# Mutating a nanobody against a Phenylobacterium glycosyltransferase

The target is a family 2 glycosyltransferase from Phenylobacterium sp., possibly just one domain of it.

Target sequence: MAKSTPDISVVVPVFDEEGAAPDLAREIAAAFAGRDYEMIFVDDKSRDDTRAVLTALKAEIPQLRVLGHTKNSGQS

Starting nanobody, numbered sequentially: QVQLQESGGGLVQPGGSLRLSCAASGSILTPDDLGWYRQDPGKGRELVALIDSDGSLEYAGSVKGRFTISRDNAKNTVYLEMSSLKPEDTAVYYCNAQLDLRGLVVIIFWGQGTQVTVSS

Structure prediction before any mutation:
Amino acid sequence: MAKSTPDISVVVPVFDEEGAAPDLAREIAAAFAGRDYEMIFVDDKSRDDTRAVLTALKAEIPQLRVLGHTKNSGQS
Amino acid sequence: QVQLQESGGGLVQPGGSLRLSCAASGSILTPDDLGWYRQDPGKGRELVALIDSDGSLEYAGSVKGRFTISRDNAKNTVYLEMSSLKPEDTAVYYCNAQLDLRGLVVIIFWGQGTQVTVSS
Repeated sequence: MAKSTPDISVVVPVFDEEGAAPDLAREIAAAFAGRDYEMIFVDDKSRDDTRAVLTALKAEIPQLRVLGHTKNSGQS
Repeated sequence: QVQLQESGGGLVQPGGSLRLSCAASGSILTPDDLGWYRQDPGKGRELVALIDSDGSLEYAGSVKGRFTISRDNAKNTVYLEMSSLKPEDTAVYYCNAQLDLRGLVVIIFWGQGTQVTVSS
């Protein structure tokens, strides 16, 4: 069976929000508890630990996805 | 709390017409953007038509001139008038509503889908 898109997608652009982003992710998870939802944090090339802390949070929040462009000028 | 309910799908012959409706309920917020997407088996969802709060319209090239989107803000309802239907229009049609919270968070709601089948 083909997987369907969730009923609700919450899209959150973030930049240099390593402290605030995990708290927001947990608030969204609480707000949409029981609903068929996903939350998508779009990391806009953060310089701090924003992407890392959100990626770690995926173990706690299965609806969490992290997308973004990783700027790695020396690697591809 | 927003819930989207589509209606108006069905089986129609080529050249026929259908009107899809989608009512948004369960919220006092009026969506910024309302639209219709469709999905063929084995493909992702593609935009069919979009109408924003200003009344600006966007159509996929394949439906332009045959489909008309409109919205009734008093009823929080979006419509898709489909004419000159072709077998290629066969798909599940999904209602879509978007709330943009001051550029900080976008909340996207999807309906359950309504089947449109264009066949002899």

All structures and effects described here come from computation, not experiment.

## 1. Positions 104 and 105

Leu104→Arg and Val105→Ile, in the nanobody's CDR3, are predicted to improve binding. Leu104 only grazes the target, whereas arginine rests against target Pro13, hydrogen-bonds to its backbone and forms a salt bridge with Glu17. Ile105 keeps valine's contact with target Val12. The new polar interactions probably explain the gain, though neither mutation is isolated. This variant becomes the template for further mutation.

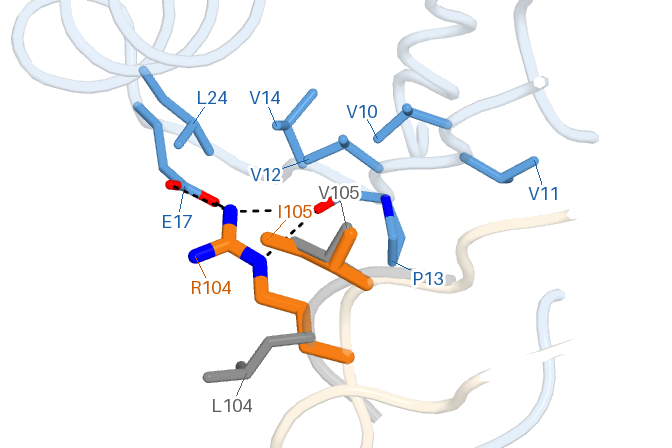
Leu104→Arg and Val105→Ile near target Val12, Pro13 and Glu17, with old side chains gray, new ones orange and target residues blue. Dashes in these pictures mark polar contacts in a single prediction; the description keeps to bonds found in a majority of the models.

## 2. Positions 104 and 105

Arg104→Ser with Ile105→Leu is predicted to impair binding severely. Serine is short and uncharged, and the links to target Pro13 and Glu17 disappear. Leu105 touches target Val10 as well as Val12, but the pair is discarded.

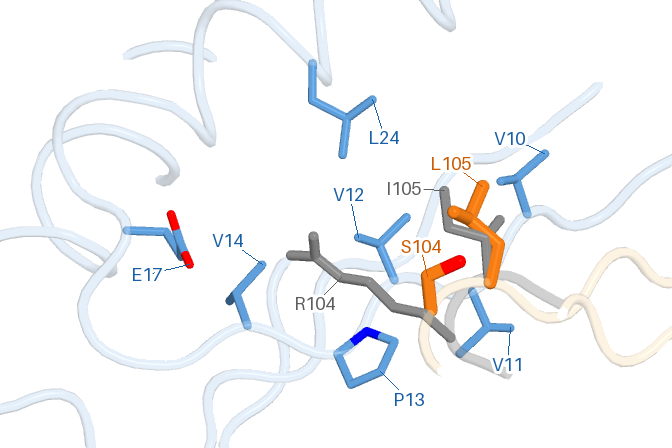
Arg104→Ser and Ile105→Leu near target Val10, Val12, Pro13 and Glu17.

## 3. Positions 106 to 108

Together, Val106→Ile, Ile107→Leu and Ile108→Glu are predicted to impair binding greatly, leaving no reliable docking. In the template, this stretch pairs with a target strand: the backbones of 106 and 108 hydrogen-bond to target Val11 and Ser9, while Ile107 contacts Val10 and Phe32. Losing two β-branched residues, which favor strand geometry, may undermine that pairing.

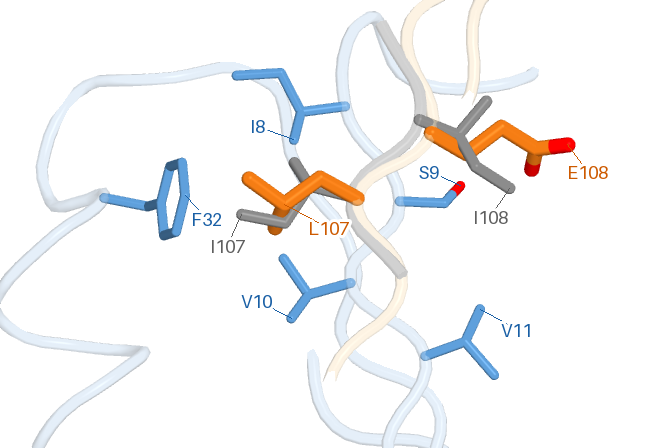
Ile107→Leu and Ile108→Glu near target Ser9, Val10 and Phe32.

## 4. Positions 107 and 109

Ile107→Pro and Phe109→Gln are predicted to impair binding drastically, and the complex cannot be modelled with confidence. Proline tends to break strands, and glutamine puts a polar group where phenylalanine lies against target Ile8. Either could be responsible.

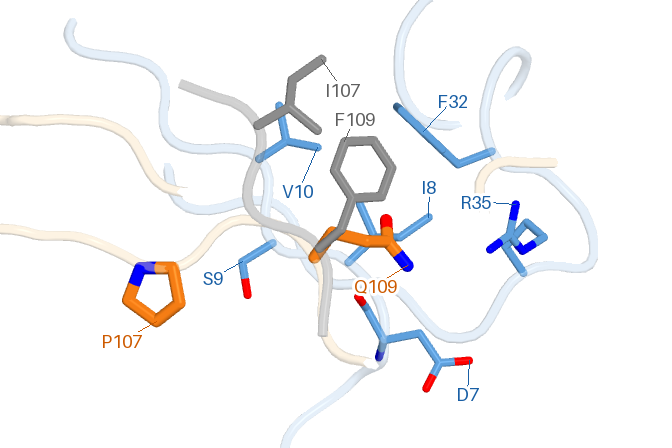
Ile107→Pro and Phe109→Gln, overlaid on the template's pose, near target Ile8, Val10 and Phe32.

## 5. Positions 104 to 106

The combination of Arg104→Lys, Ile105→Gln and Val106→Phe is predicted to impair binding greatly, with no convincing pose. Lysine keeps the charge but lacks arginine's hydrogen-bonding range, glutamine suits the hydrophobic target Val12 poorly, and phenylalanine adds bulk to the paired strand. Their effects cannot be separated.

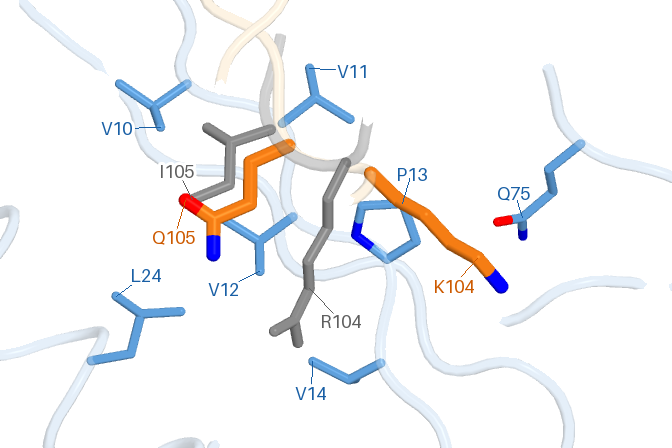
Arg104→Lys and Ile105→Gln near target Val12, Pro13 and Leu24.

## 6. Positions 105, 108 and 109

Ile105→Thr, Ile108→Val and Phe109→Ile are predicted to impair binding. Val108 and Ile109 preserve the contacts with target Ser9 and Ile8, but the smaller, more polar Thr105 only brushes Val12 and its neighbors. That lost hydrophobic contact is the likeliest cause.

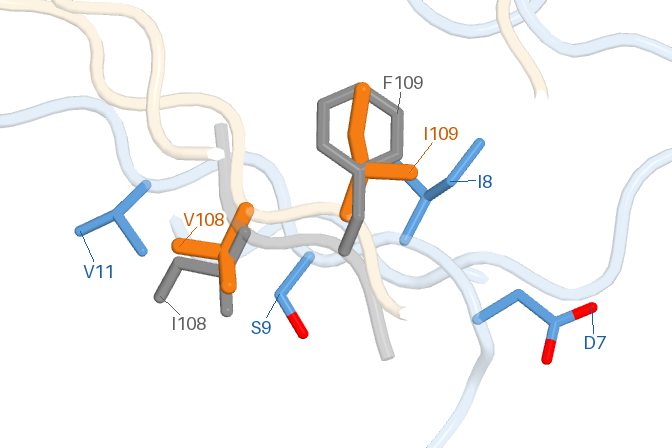
Ile108→Val and Phe109→Ile near target Ile8 and Ser9.

## 7. Positions 106 and 107

Val106→His with Ile107→Val is predicted to improve binding. His106 keeps the backbone bond to target Val11 and now also leans against that residue. The shorter Val107 holds target Val10 but gives up Phe32. Elsewhere, nanobody Arg102 gains a salt bridge to target Glu27, while Arg104 stops resting against Pro13, so a small shift of the loop may contribute. This is the new template.

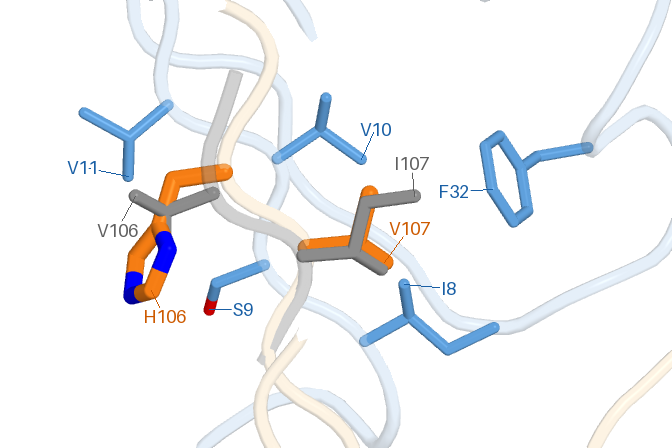
Val106→His and Ile107→Val near target Val10, Val11 and Phe32.

## 8. Positions 29, 33 and 58

Leu29→Ser and Asp33→Asn in CDR1, with Glu58→Lys in CDR2, are predicted to impair binding. None makes lasting contact with the target, before or after. Nanobody His106 picks up target Pro13 and framework Arg45 loses target Thr5, but the contacts offer no clear explanation.

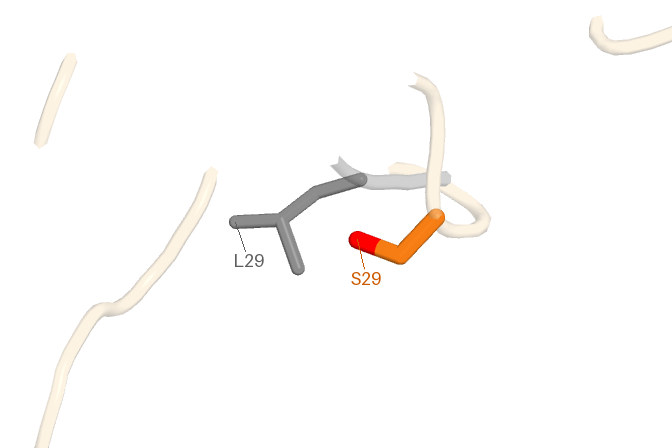
Leu29→Ser, with no target residue close enough to draw.

## 9. Positions 108 and 109

Ile108→Val and Phe109→Tyr are predicted to leave binding essentially unchanged. Val108 keeps its backbone bond to target Ser9 but loses the packing there. Tyr109 retains target Ile8 and, along with nanobody Val107, reaches Phe32. Gains and losses may cancel, and the template stays.

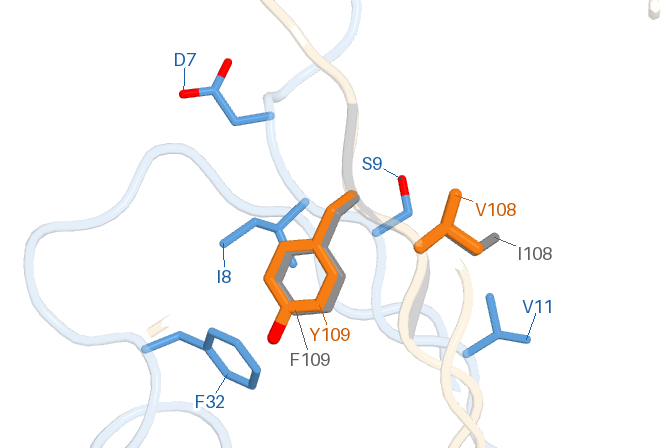
Ile108→Val and Phe109→Tyr near target Ile8, Ser9 and Phe32.

## 10. Positions 29 and 30

Leu29→Ser with Thr30→Ile has little predicted effect on binding and is not kept. Both CDR1 positions remain without steady target contact, which fits their apparent tolerance.

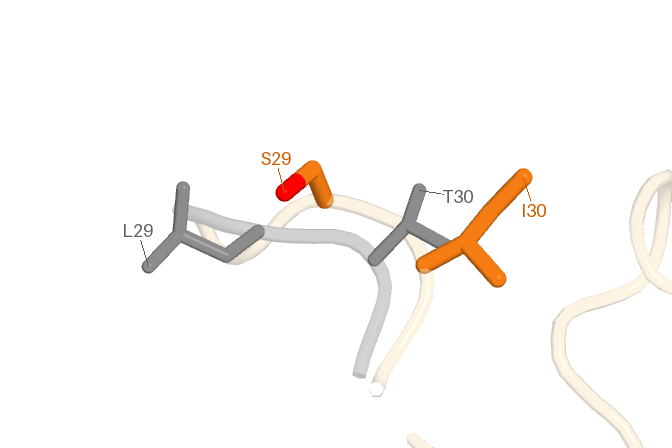
Leu29→Ser and Thr30→Ile, with no target residue within drawing range.

## 11. Positions 31, 58 and 109

Pro31→Phe, Glu58→Lys and Phe109→Met are predicted to improve binding. Only position 109 touches the target, with methionine taking over the contact with Ile8, while nanobody Val107 loosens from target Val10. A flexible hydrophobic chain may fit better than a ring, but the contacts do not explain the gain, and the other mutations could act indirectly. All three enter the template.

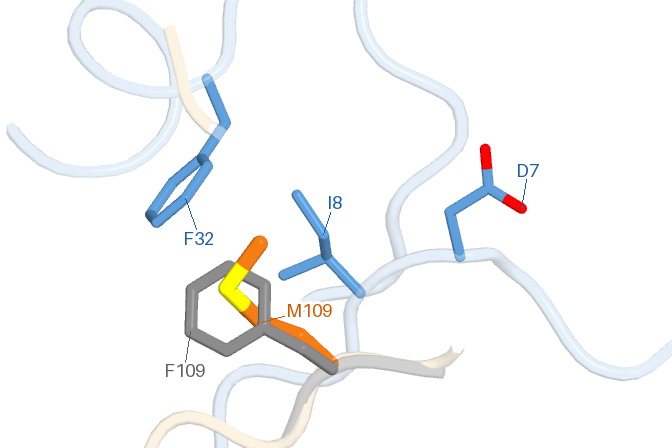
Phe109→Met near target Asp7, Ile8 and Phe32.

## 12. Positions 102, 105 and 109

Arg102→Gln, Ile105→Val and Met109→Phe are predicted to impair binding. The two reversions keep the template's current contacts, 105 with target Val12 and Leu24, and 109 with Ile8. Neutral Gln102, however, loses the Glu27 salt bridge, and nanobody Arg104 loses its bond to target Pro13. These losses seem to outweigh new contacts with target Asp7, Val10 and Arg35.

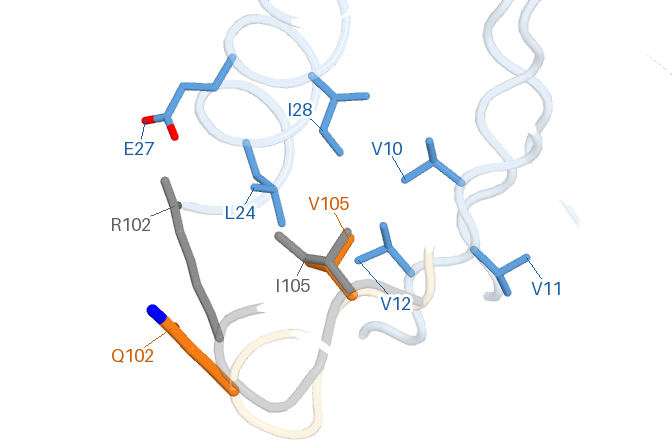
Arg102→Gln and Ile105→Val near target Val12, Leu24 and Glu27.

## 13. Positions 102 and 108

Arg102→Glu with Ile108→Gly is predicted to impair binding. The charge reversal removes the salt bridge to target Glu27. Gly108 still bonds to the target Ser9 backbone, but its flexibility may loosen the strand: nanobody Met109 loses target Ile8, although Val107 regains Val10.

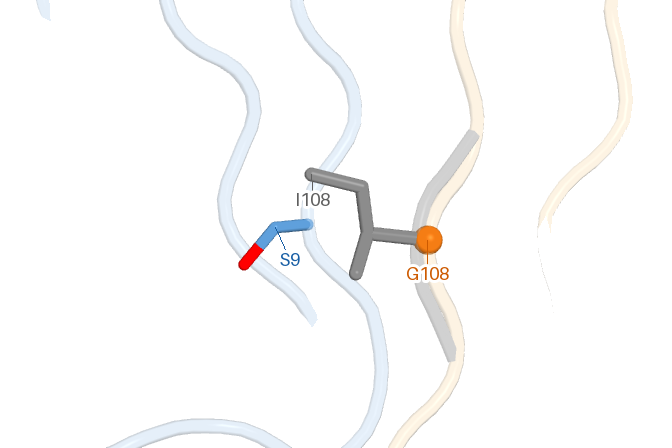
Ile108→Gly beside target Ser9.

## 14. Positions 106 and 107

His106→Thr and Val107→Trp are predicted to impair binding severely, and no dependable pose emerges. Val107 only skims target Ile8, Ser9, Val10 and Phe32, but light contact need not mean spare room. Tryptophan may be too large for the backbones to stay paired.

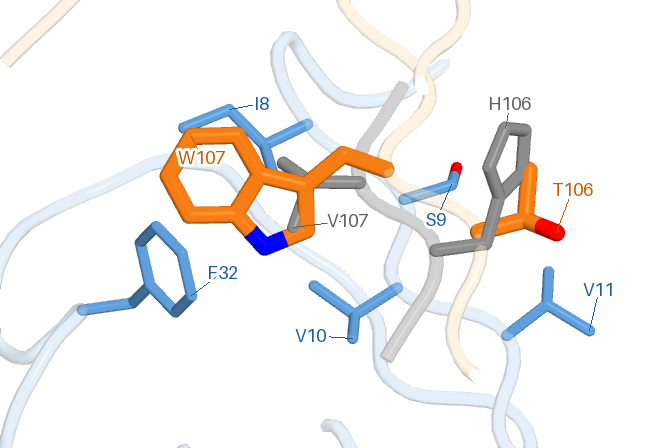
His106→Thr and Val107→Trp near target Val10, Val11 and Phe32.

## 15. Positions 107 and 108

Val107→Ser with Ile108→Val is predicted to impair binding greatly, leaving the docking uncertain. Since Val108 was tolerated in variant 9, suspicion falls on serine, which is polar and a weaker strand former, facing the hydrophobic target Val10 and Phe32.

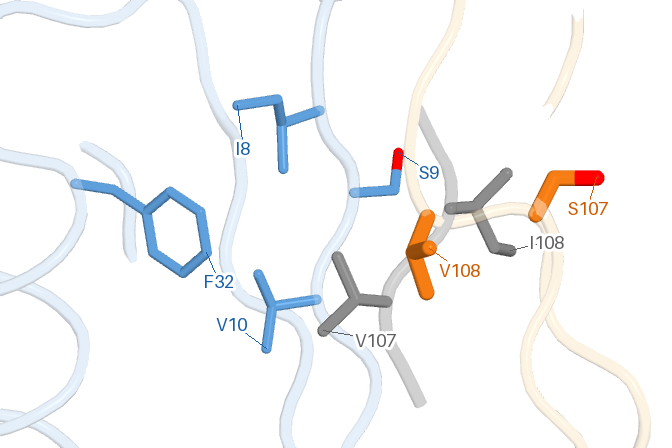
Val107→Ser and Ile108→Val, overlaid on the template's pose, near target Ser9, Val10 and Phe32.

## 16. Positions 105 and 109

Ile105→Leu and Met109→Gly are predicted to impair binding drastically, with no trustworthy placement of the nanobody. Glycine has no side chain to cover target Ile8. Leucine alters the branching against target Val12 and Leu24 and, having also appeared in variant 2, may share the blame.

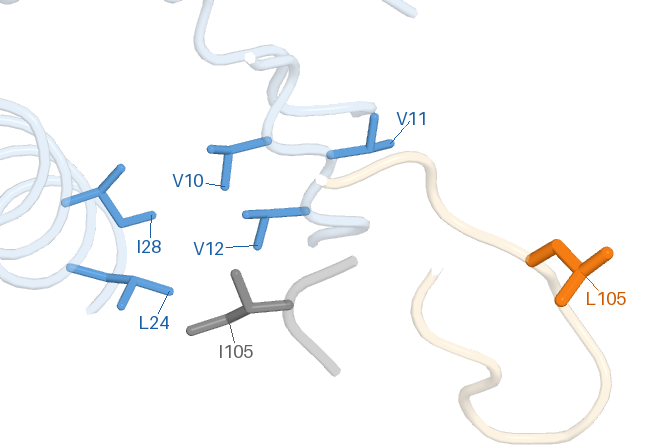
Ile105→Leu, overlaid on the template's pose, near target Val12 and Leu24.

## 17. Positions 104, 105 and 108

Arg104→Tyr, Ile105→Asp and Ile108→Leu are predicted to impair binding greatly, and the model finds no settled pose. Tyrosine cannot form the salt bridge to target Glu17, and leucine removes β-branching opposite Ser9. Aspartate is probably the costliest, putting a charge against hydrophobic target Val12 and Leu24.

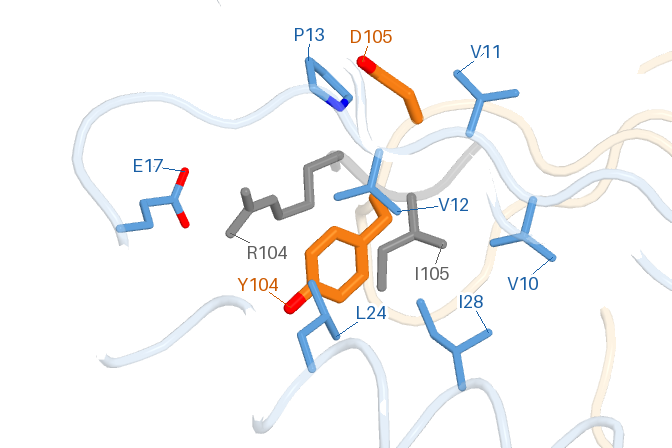
Arg104→Tyr and Ile105→Asp, overlaid on the template's pose, near target Val12, Glu17 and Leu24.

## 18. Positions 105 and 107

Ile105→Arg with Val107→Asn is predicted to impair binding severely, again without a credible complex. Both side chains point toward the hydrophobic surface between the target's strand and helix, where polar groups would presumably shed water without finding partners.

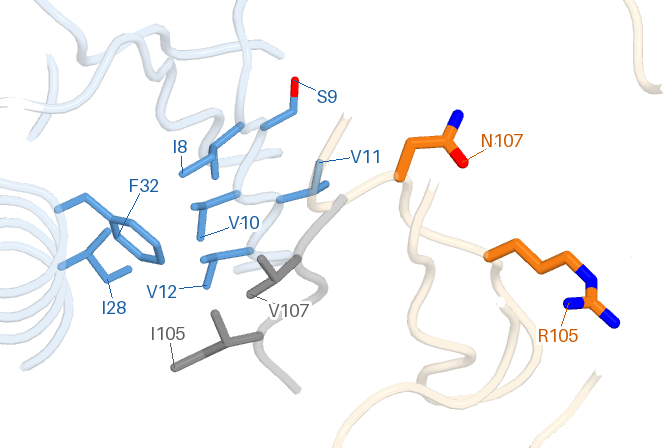
Ile105→Arg and Val107→Asn, overlaid on the template's pose, near target Val10, Val12, Ile28 and Phe32.

## 19. Positions 104 and 106

Arg104→Tyr and His106→Thr are predicted to leave binding about the same, so the template stands. Tyr104 trades the bonds to target Pro13 and Glu17 for hydrophobic contact with Leu24, and Thr106 keeps the backbone bond to Val11. Nanobody Gln1 gains a hydrogen bond to target Arg35, and Val107 regains target Val10. This tolerance suggests that the other mutations drove the losses in variants 14 and 17.

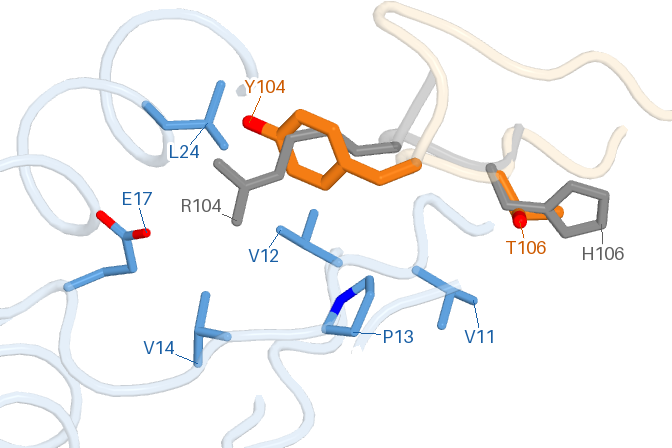
Arg104→Tyr and His106→Thr near target Val11, Pro13, Glu17 and Leu24.

## What the target asks of a binder

The best design is variant 11: QVQLQESGGGLVQPGGSLRLSCAASGSILTFDDLGWYRQDPGKGRELVALIDSDGSLKYAGSVKGRFTISRDNAKNTVYLEMSSLKPEDTAVYYCNAQLDLRGRIHVIMWGQGTQVTVSS

It carries Pro31→Phe, Glu58→Lys, Leu104→Arg, Val105→Ile, Val106→His, Ile107→Val and Phe109→Met. It is predicted to bind far better than the starting nanobody, though its modelled interface is only moderately certain.

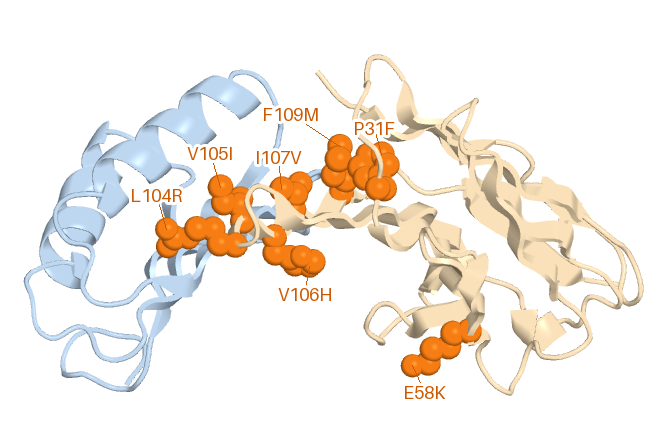
The final complex, with the target pale blue, the nanobody pale orange and side chains that differ from the start as orange spheres.

The predictions favor a CDR3 that lies alongside the target's strand, with the backbones of nanobody residues 106, 108 and 110 bonded to target Val11, Ser9 and Asp7. Side chains at 106 and 108 have some latitude: valine, histidine or threonine at the first, isoleucine or valine at the second. Framework residues add contacts with target Thr5 and Arg35.

The alternating positions look more demanding. The models favor isoleucine at 105 against target Val12 and Leu24, valine or isoleucine at 107 near Val10, and methionine or an aromatic ring at 109 against Ile8. Arginines at 102 and 104 complement target Glu27 and Glu17, although tyrosine can serve at 104, at least alongside Thr106.

Because mutations came in groups, individual blame remains an inference. Still, the predictions argue against polar or charged residues at 105 and 107, proline or glycine in the paired strand, tryptophan at 107, and loss of the positive charge at 102.